# Antibody variants against an HxlR-type helix-turn-helix protein

An asparagine on a target helix anchors the layout of this site, with hydrogen bonds reaching it from both chains of the starting antibody Fv. The target is an HTH hxlR-type domain-containing protein, and the site extends from its helices onto neighboring strands and loops.

Target sequence: MKNLYNLPCSIAQALNIIGDKWTLLIIRQLMLGYDTYSSIQERLEGIPSNLLSNRLKALEQDGLITAKLYQSHPPRYRYLLTESGRDLSDVFNSIILWGEKNLQKCHKKLTHSDCGHKIELTYYCPKCNKTINREDIVVTDSKHD

Starting Fv: VH: QVQLQESGPGLVKPSETLSLTCTVSGFSVTSYDLHWVRQAPGKGLEWLGVIFYFGNTEYNTPFTSRLTISVDTSKNQFSLKLSSVTAADTAVYYCARRDEGGFDHWGQGTLVTVSS VL: EIVLTQSPDFQSVTPKEKVTITCRASQSVDNYLHWYQQKPDQSPKLLIKHASTLESGIPSRFSGSGSGTDFTLTINSLEAEDAATYYCQQGLSNPVTFGQGTKLEIK

All structures and binding effects here come from calculation, not experiment. Numbering is sequential along each chain rather than by an antibody scheme. Antibody residues are marked heavy or light, and all others belong to the target. Each variant is built on and compared with the reference, the best design up to that point.

## 1. Light Asn31Asp and light Asn94Thr

With light Asn31Asp and light Asn94Thr, predicted binding is much weaker. Light Asn31 in CDR-L1 has no steady target contact, whereas light Asn94 in CDR-L3 hydrogen-bonds to Asn50, the target's central asparagine. A shorter, branched threonine may fail to reach it, but the variant cannot be placed reliably, and the added charge could also contribute.

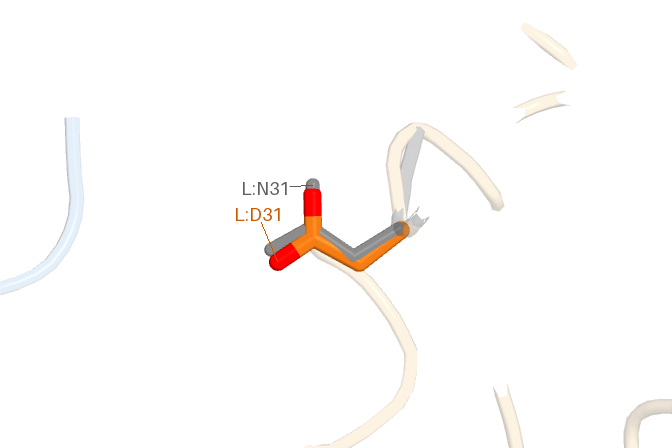
Light Asn31Asp is overlaid on the reference pose, old side chain gray and new orange, with no target residue (blue in other close-ups) near enough to draw. Dashes in these pictures mark polar contacts in a single prediction; the text goes by what most predictions agree on, which may be fewer bonds.

## 2. Heavy Thr30Asn and heavy Tyr53Phe

Heavy Thr30Asn with heavy Tyr53Phe is strongly disfavored by the calculation. Heavy Thr30 in CDR-H1 only grazes Tyr77. Heavy Tyr53 in CDR-H2 lies against Lys57 and Tyr77 and hydrogen-bonds to Tyr79. Phenylalanine keeps the ring but lacks the hydroxyl, a plausible cost, although the pair yields no dependable structure and neither change is isolated.

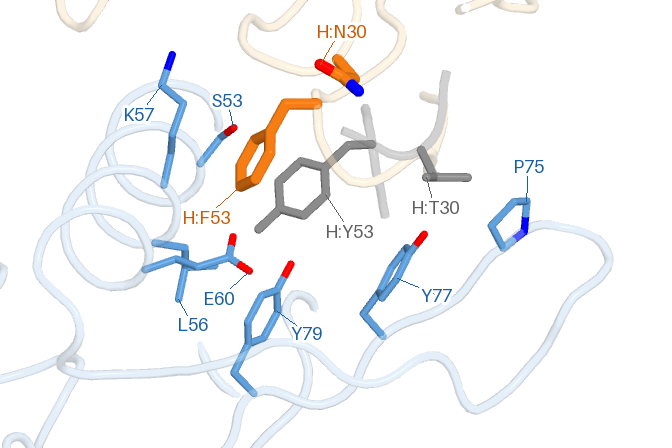
Heavy Tyr53Phe and Thr30Asn are shown with target residues including Lys57, Tyr77 and Tyr79.

## 3. Heavy Glu58Thr and heavy Glu100Asn

Together, heavy Glu58Thr and Glu100Asn are expected to reduce affinity sharply. Heavy Glu58 in CDR-H2 hydrogen-bonds to Ser49. Heavy Glu100 in CDR-H3 bonds to the backbone of Met1 and, through its own backbone, to Asn54. Both replacements are shorter and neutral, so lost reach or charge may matter beside this basic surface. The new contacts are uncertain.

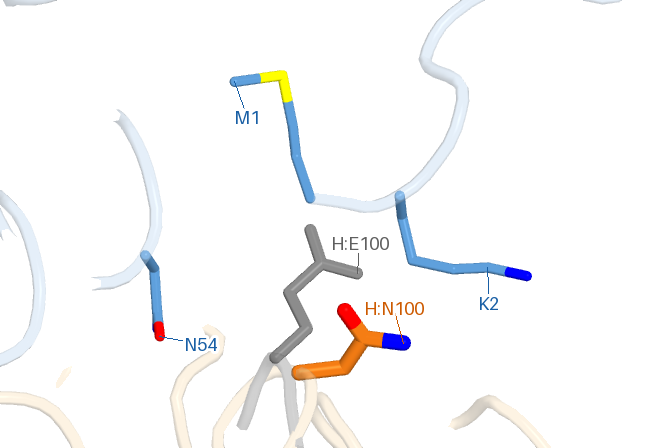
Heavy Glu100Asn is laid onto the reference pose beside target Met1, Lys2 and Asn54.

## 4. Heavy Asp99His

Heavy Asp99His weakens predicted binding. The CDR-H3 aspartate makes only marginal contact with Asn54 and Lys57, and the histidine variant has no well-defined placement, so direct contacts do not explain the result. A small acidic residue may support the loop's shape or offset nearby positive charge.

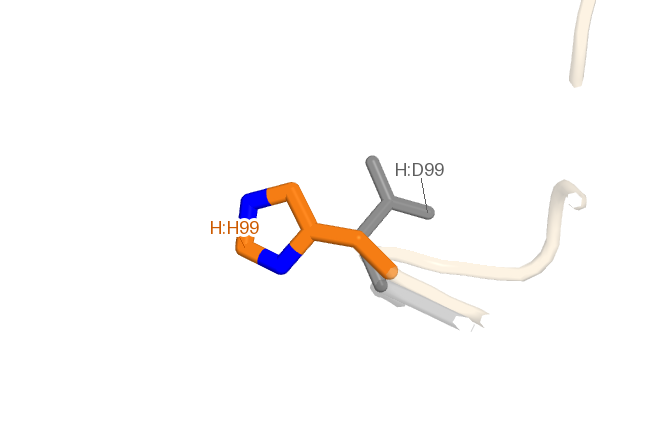
Heavy Asp99His is shown with no target residue close enough to draw.

## 5. Heavy Phe52Leu

Heavy Phe52Leu is disfavored by the calculation, leaving the starting design as the reference. This CDR-H2 ring rests on Ser49 and Ser53, whose small side chains let a flat group approach the helix closely. Branched leucine probably covers that patch less well, though the modelled complex is too uncertain to show it.

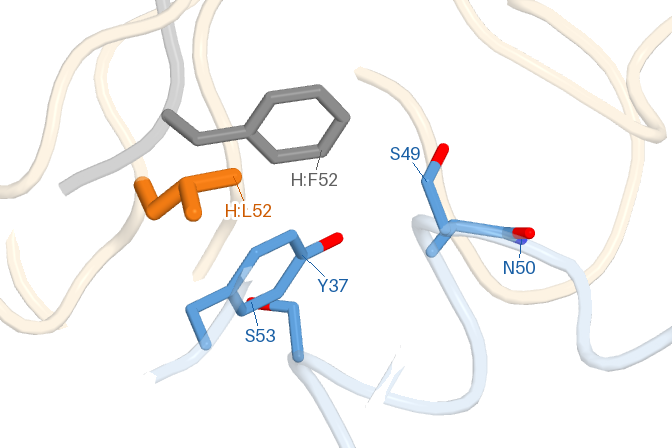
Heavy Phe52Leu appears with target Tyr37, Ser49, Asn50 and Ser53.

## 6. Heavy Ser31Asp and light Gly91Leu

Combining heavy Ser31Asp with light Gly91Leu strengthens predicted binding, and this variant becomes the reference. Heavy position 31 in CDR-H1 skims Lys57 before and after, while light position 91 in CDR-L3 keeps its backbone hydrogen bond to Asn50. Elsewhere, heavy Asp33 loses its salt bridge with Lys57. These contacts do not account for the gain.

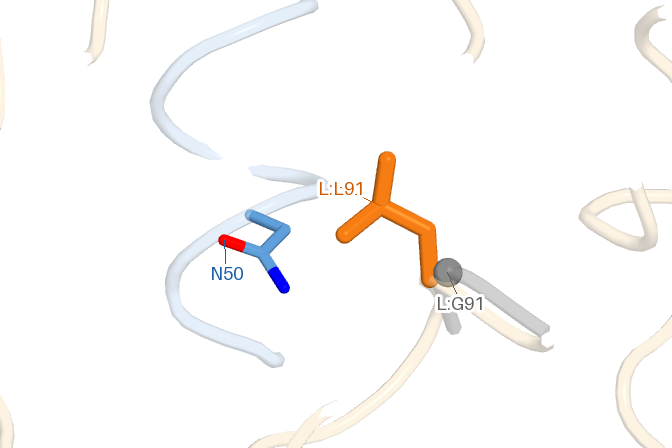
Light Gly91Leu is shown beside target Asn50.

## 7. Heavy Asn56His

Heavy Asn56His is expected to enhance affinity and is carried forward. In the reference, this CDR-H2 asparagine hydrogen-bonds to Ser38 and Arg76. Histidine gives up the Ser38 bond, keeps the one to Arg76, and packs against both Tyr37 and Arg76. Heavy Phe52 also gains contact with Asn50. The imidazole likely suits this spot because it offers a flat packing surface while still hydrogen-bonding.

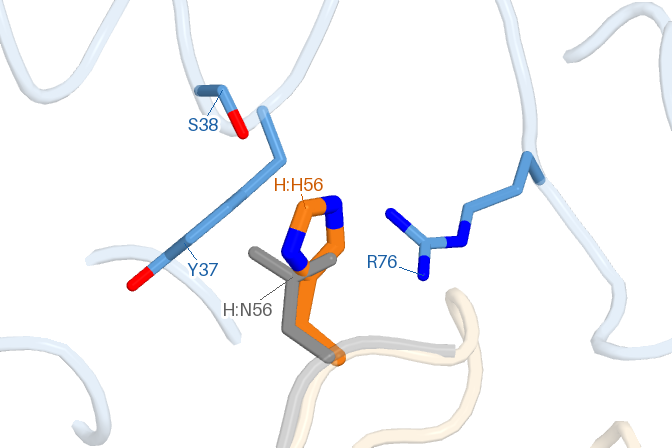
Heavy Asn56His sits among target Tyr37, Ser38 and Arg76.

## 8. Heavy Asp31Gln and light Leu91Gly

Heavy Asp31Gln with light Leu91Gly is favored by the calculation, and both enter the reference. Glutamine, like aspartate, only brushes Lys57. The restored light Gly91 retains just a faint contact with Asn50 in place of the backbone bond, and heavy Arg98 loses its bond to the Asn50 backbone. The contacts leave the improvement unexplained, and neither substitution can be credited alone.

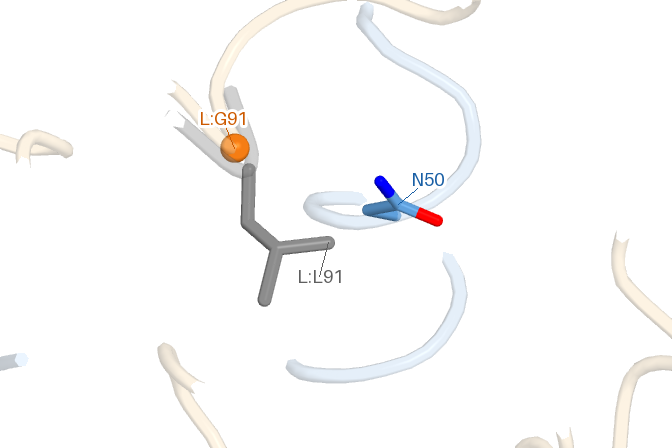
Light Leu91Gly is drawn next to target Asn50.

## 9. Heavy Asp33Phe and light Asn94Thr

When heavy Asp33Phe accompanies light Asn94Thr, predicted binding is far weaker. In the current reference, heavy Asp33 in CDR-H1 hydrogen-bonds to Ser53 and again forms a salt bridge with Lys57, while light Asn94 bonds to Ser49 and Asn50. A phenyl ring can replace neither aspartate interaction, and threonine may miss its partners. No trustworthy structure emerges, and either change could be responsible.

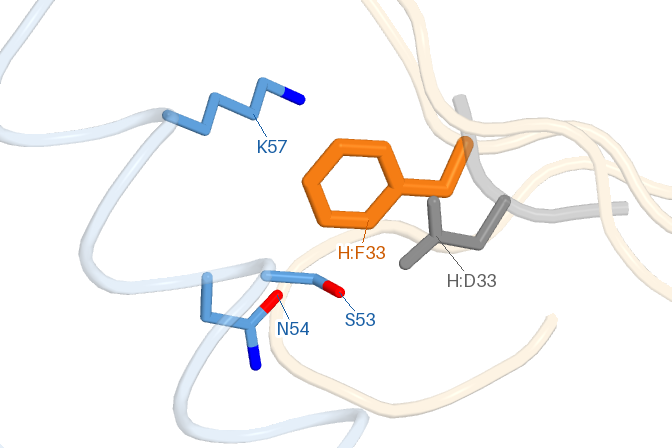
Heavy Asp33Phe is shown with target Ser53, Asn54 and Lys57.

## 10. Heavy Asp33Tyr and heavy Tyr53Glu

Heavy Asp33Tyr plus heavy Tyr53Glu is expected to reduce affinity greatly. The first replaces the acidic partner of Lys57 with a bulky ring, and the second removes the ring lying on Lys57 and Tyr77. The pair still supplies one acid and one aromatic, which suggests that their placement matters, though the variant's binding geometry is unresolved.

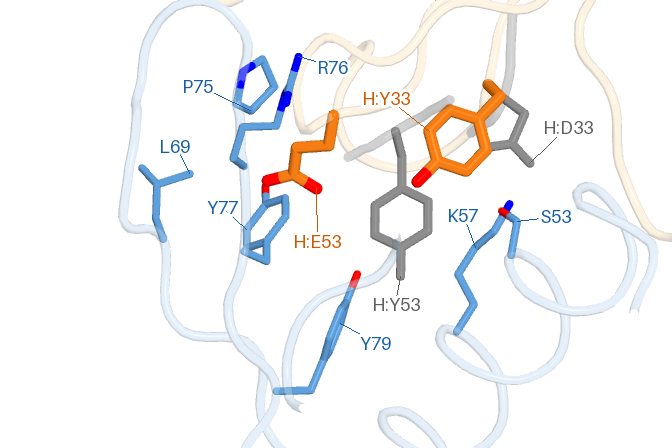
Heavy Tyr53Glu and Asp33Tyr are overlaid on the reference pose near target residues including Ser53, Lys57, Tyr77 and Tyr79.

## 11. Heavy His56Asn and heavy Glu100Asp

The pairing of heavy His56Asn and Glu100Asp is heavily disfavored by the calculation. Asparagine keeps the Arg76 hydrogen bond but loses the packing on Tyr37 and Arg76. Aspartate, one methylene shorter than glutamate, holds neither Met1 nor Asn54, suggesting that charge alone is insufficient there. Heavy Arg98 also releases Asn54 and light Leu92 leaves Pro48, while heavy Val71 gains contact with Pro75. Both substitutions probably contribute.

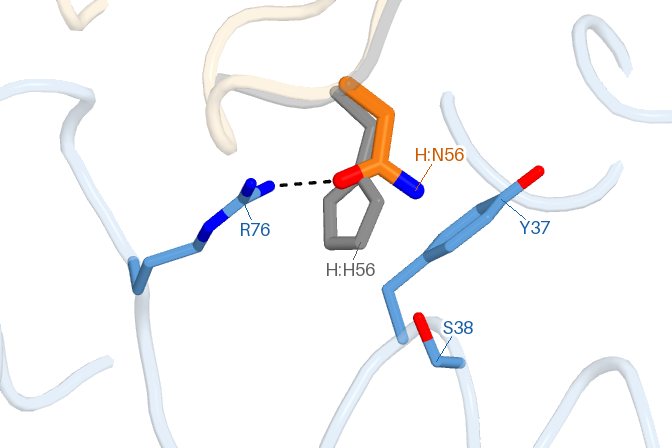
Heavy His56Asn appears beside target Tyr37, Ser38 and Arg76.

## 12. Light His50Tyr

Light His50Tyr leaves predicted binding essentially unchanged and is not adopted. The CDR-L2 histidine has no persistent target contact, and tyrosine reaches only the fringes of Lys2 and Asn54. Heavy His56 gains a hydrogen bond to Ser38 without evident benefit. This peripheral position seems to accept either ring.

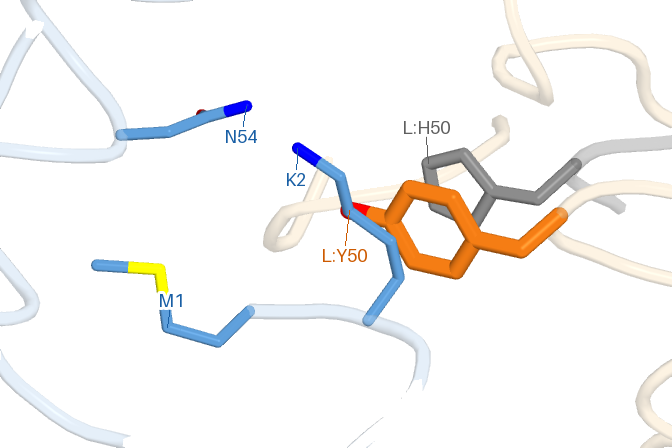
Light His50Tyr is shown with target Met1, Lys2 and Asn54.

## 13. Heavy Gln31Trp and light Gly91Ser

With heavy Gln31Trp and light Gly91Ser, predicted binding is weaker. Tryptophan, despite its size, only grazes Lys57 as glutamine does. Light Ser91 makes a backbone hydrogen bond to Asn50 and light Leu92 gains packing on Leu51, but heavy Phe52 loses contact with Asn50. That loss or a poorly buried indole might outweigh the gains, though the contacts give no clear answer.

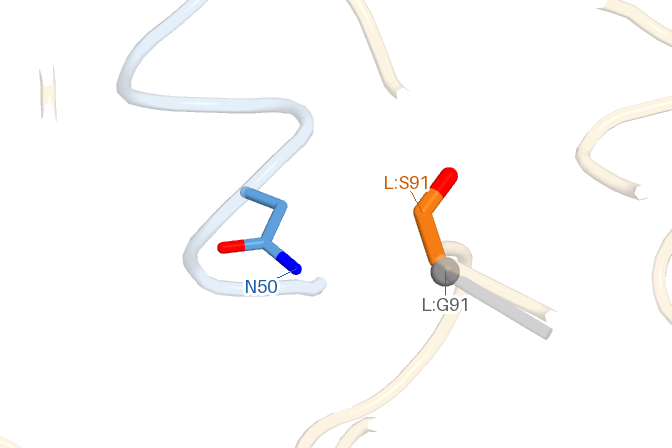
Light Gly91Ser is drawn beside target Asn50.

## 14. Light Thr53Glu and light Asn94Thr

Light Thr53Glu with light Asn94Thr is expected to reduce affinity substantially. Light Thr53 in CDR-L2 has no steady contact in the reference, and glutamate scarcely reaches Lys2. Light Thr94 makes only glancing contact with Ser49 and Asn50, where asparagine hydrogen-bonds to both.

Three heavy-chain interactions also disappear: the heavy Asp33 salt bridge with Lys57, heavy Tyr53 packing on Tyr77, and the heavy His56 bond to Arg76. New backbone bonds from heavy Gln31 to Lys57 and light Gly91 to Asn50, plus heavy Val71 packing on Pro75, apparently do not compensate.

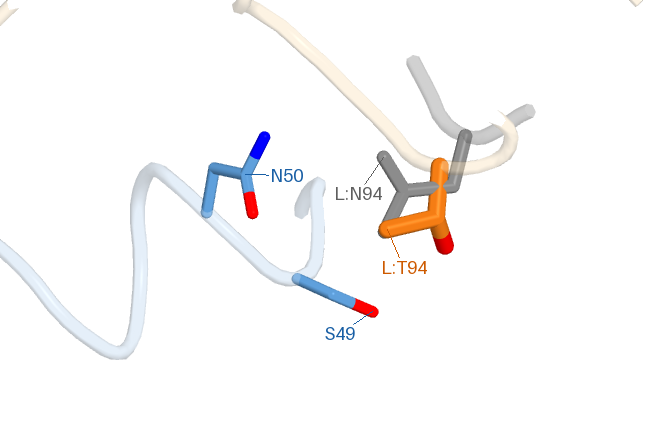
Light Asn94Thr is shown with target Ser49 and Asn50.

## The resulting design and the target's preferences

Variant 8 is the best design overall: VH: QVQLQESGPGLVKPSETLSLTCTVSGFSVTQYDLHWVRQAPGKGLEWLGVIFYFGHTEYNTPFTSRLTISVDTSKNQFSLKLSSVTAADTAVYYCARRDEGGFDHWGQGTLVTVSS VL: EIVLTQSPDFQSVTPKEKVTITCRASQSVDNYLHWYQQKPDQSPKLLIKHASTLESGIPSRFSGSGSGTDFTLTINSLEAEDAATYYCQQGLSNPVTFGQGTKLEIK

It differs from the start by heavy Ser31Gln and heavy Asn56His. Its predicted binding is much stronger, and its interface is modelled with moderate confidence.

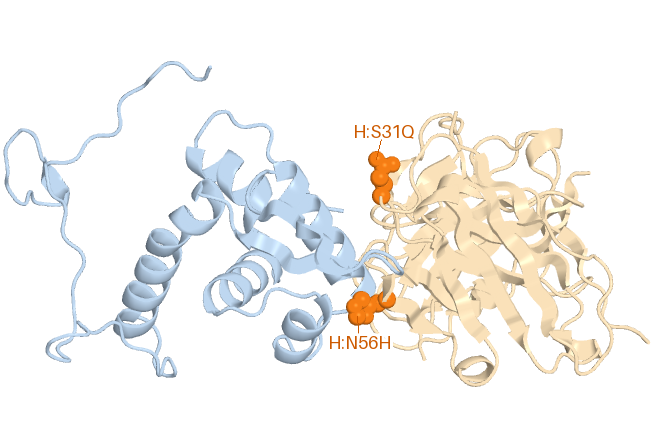
The whole final complex shows the target in pale blue, the antibody in pale orange, and side chains that differ from the start as orange spheres.

The predictions favor a ring-rich CDR-H2. Single substitutions support histidine over asparagine at heavy 56, against Tyr37 and Arg76, and phenylalanine over leucine at heavy 52, over Ser49, Asn50 and Ser53. Heavy Tyr53 and the unvaried heavy Phe54 extend this surface to Tyr77.

Around the rings, the predictions favor polar groups with the reach to meet their partners: heavy Asp33 for Ser53 and Lys57, heavy Glu58 for Ser49, heavy Glu100 for Met1, and light Asn94 for Ser49 and Asn50. This evidence comes from paired substitutions, so individual contributions remain uncertain. Heavy Gln31 and light Gly91 are favored as a combination, without a clear structural reason.

The calculations argue against aromatics at heavy 33, losing the tyrosine at heavy 53, shortening either glutamate, and histidine in place of heavy Asp99. Threonine at light 94 is also best avoided, since predicted binding is far weaker with each of its three partner substitutions.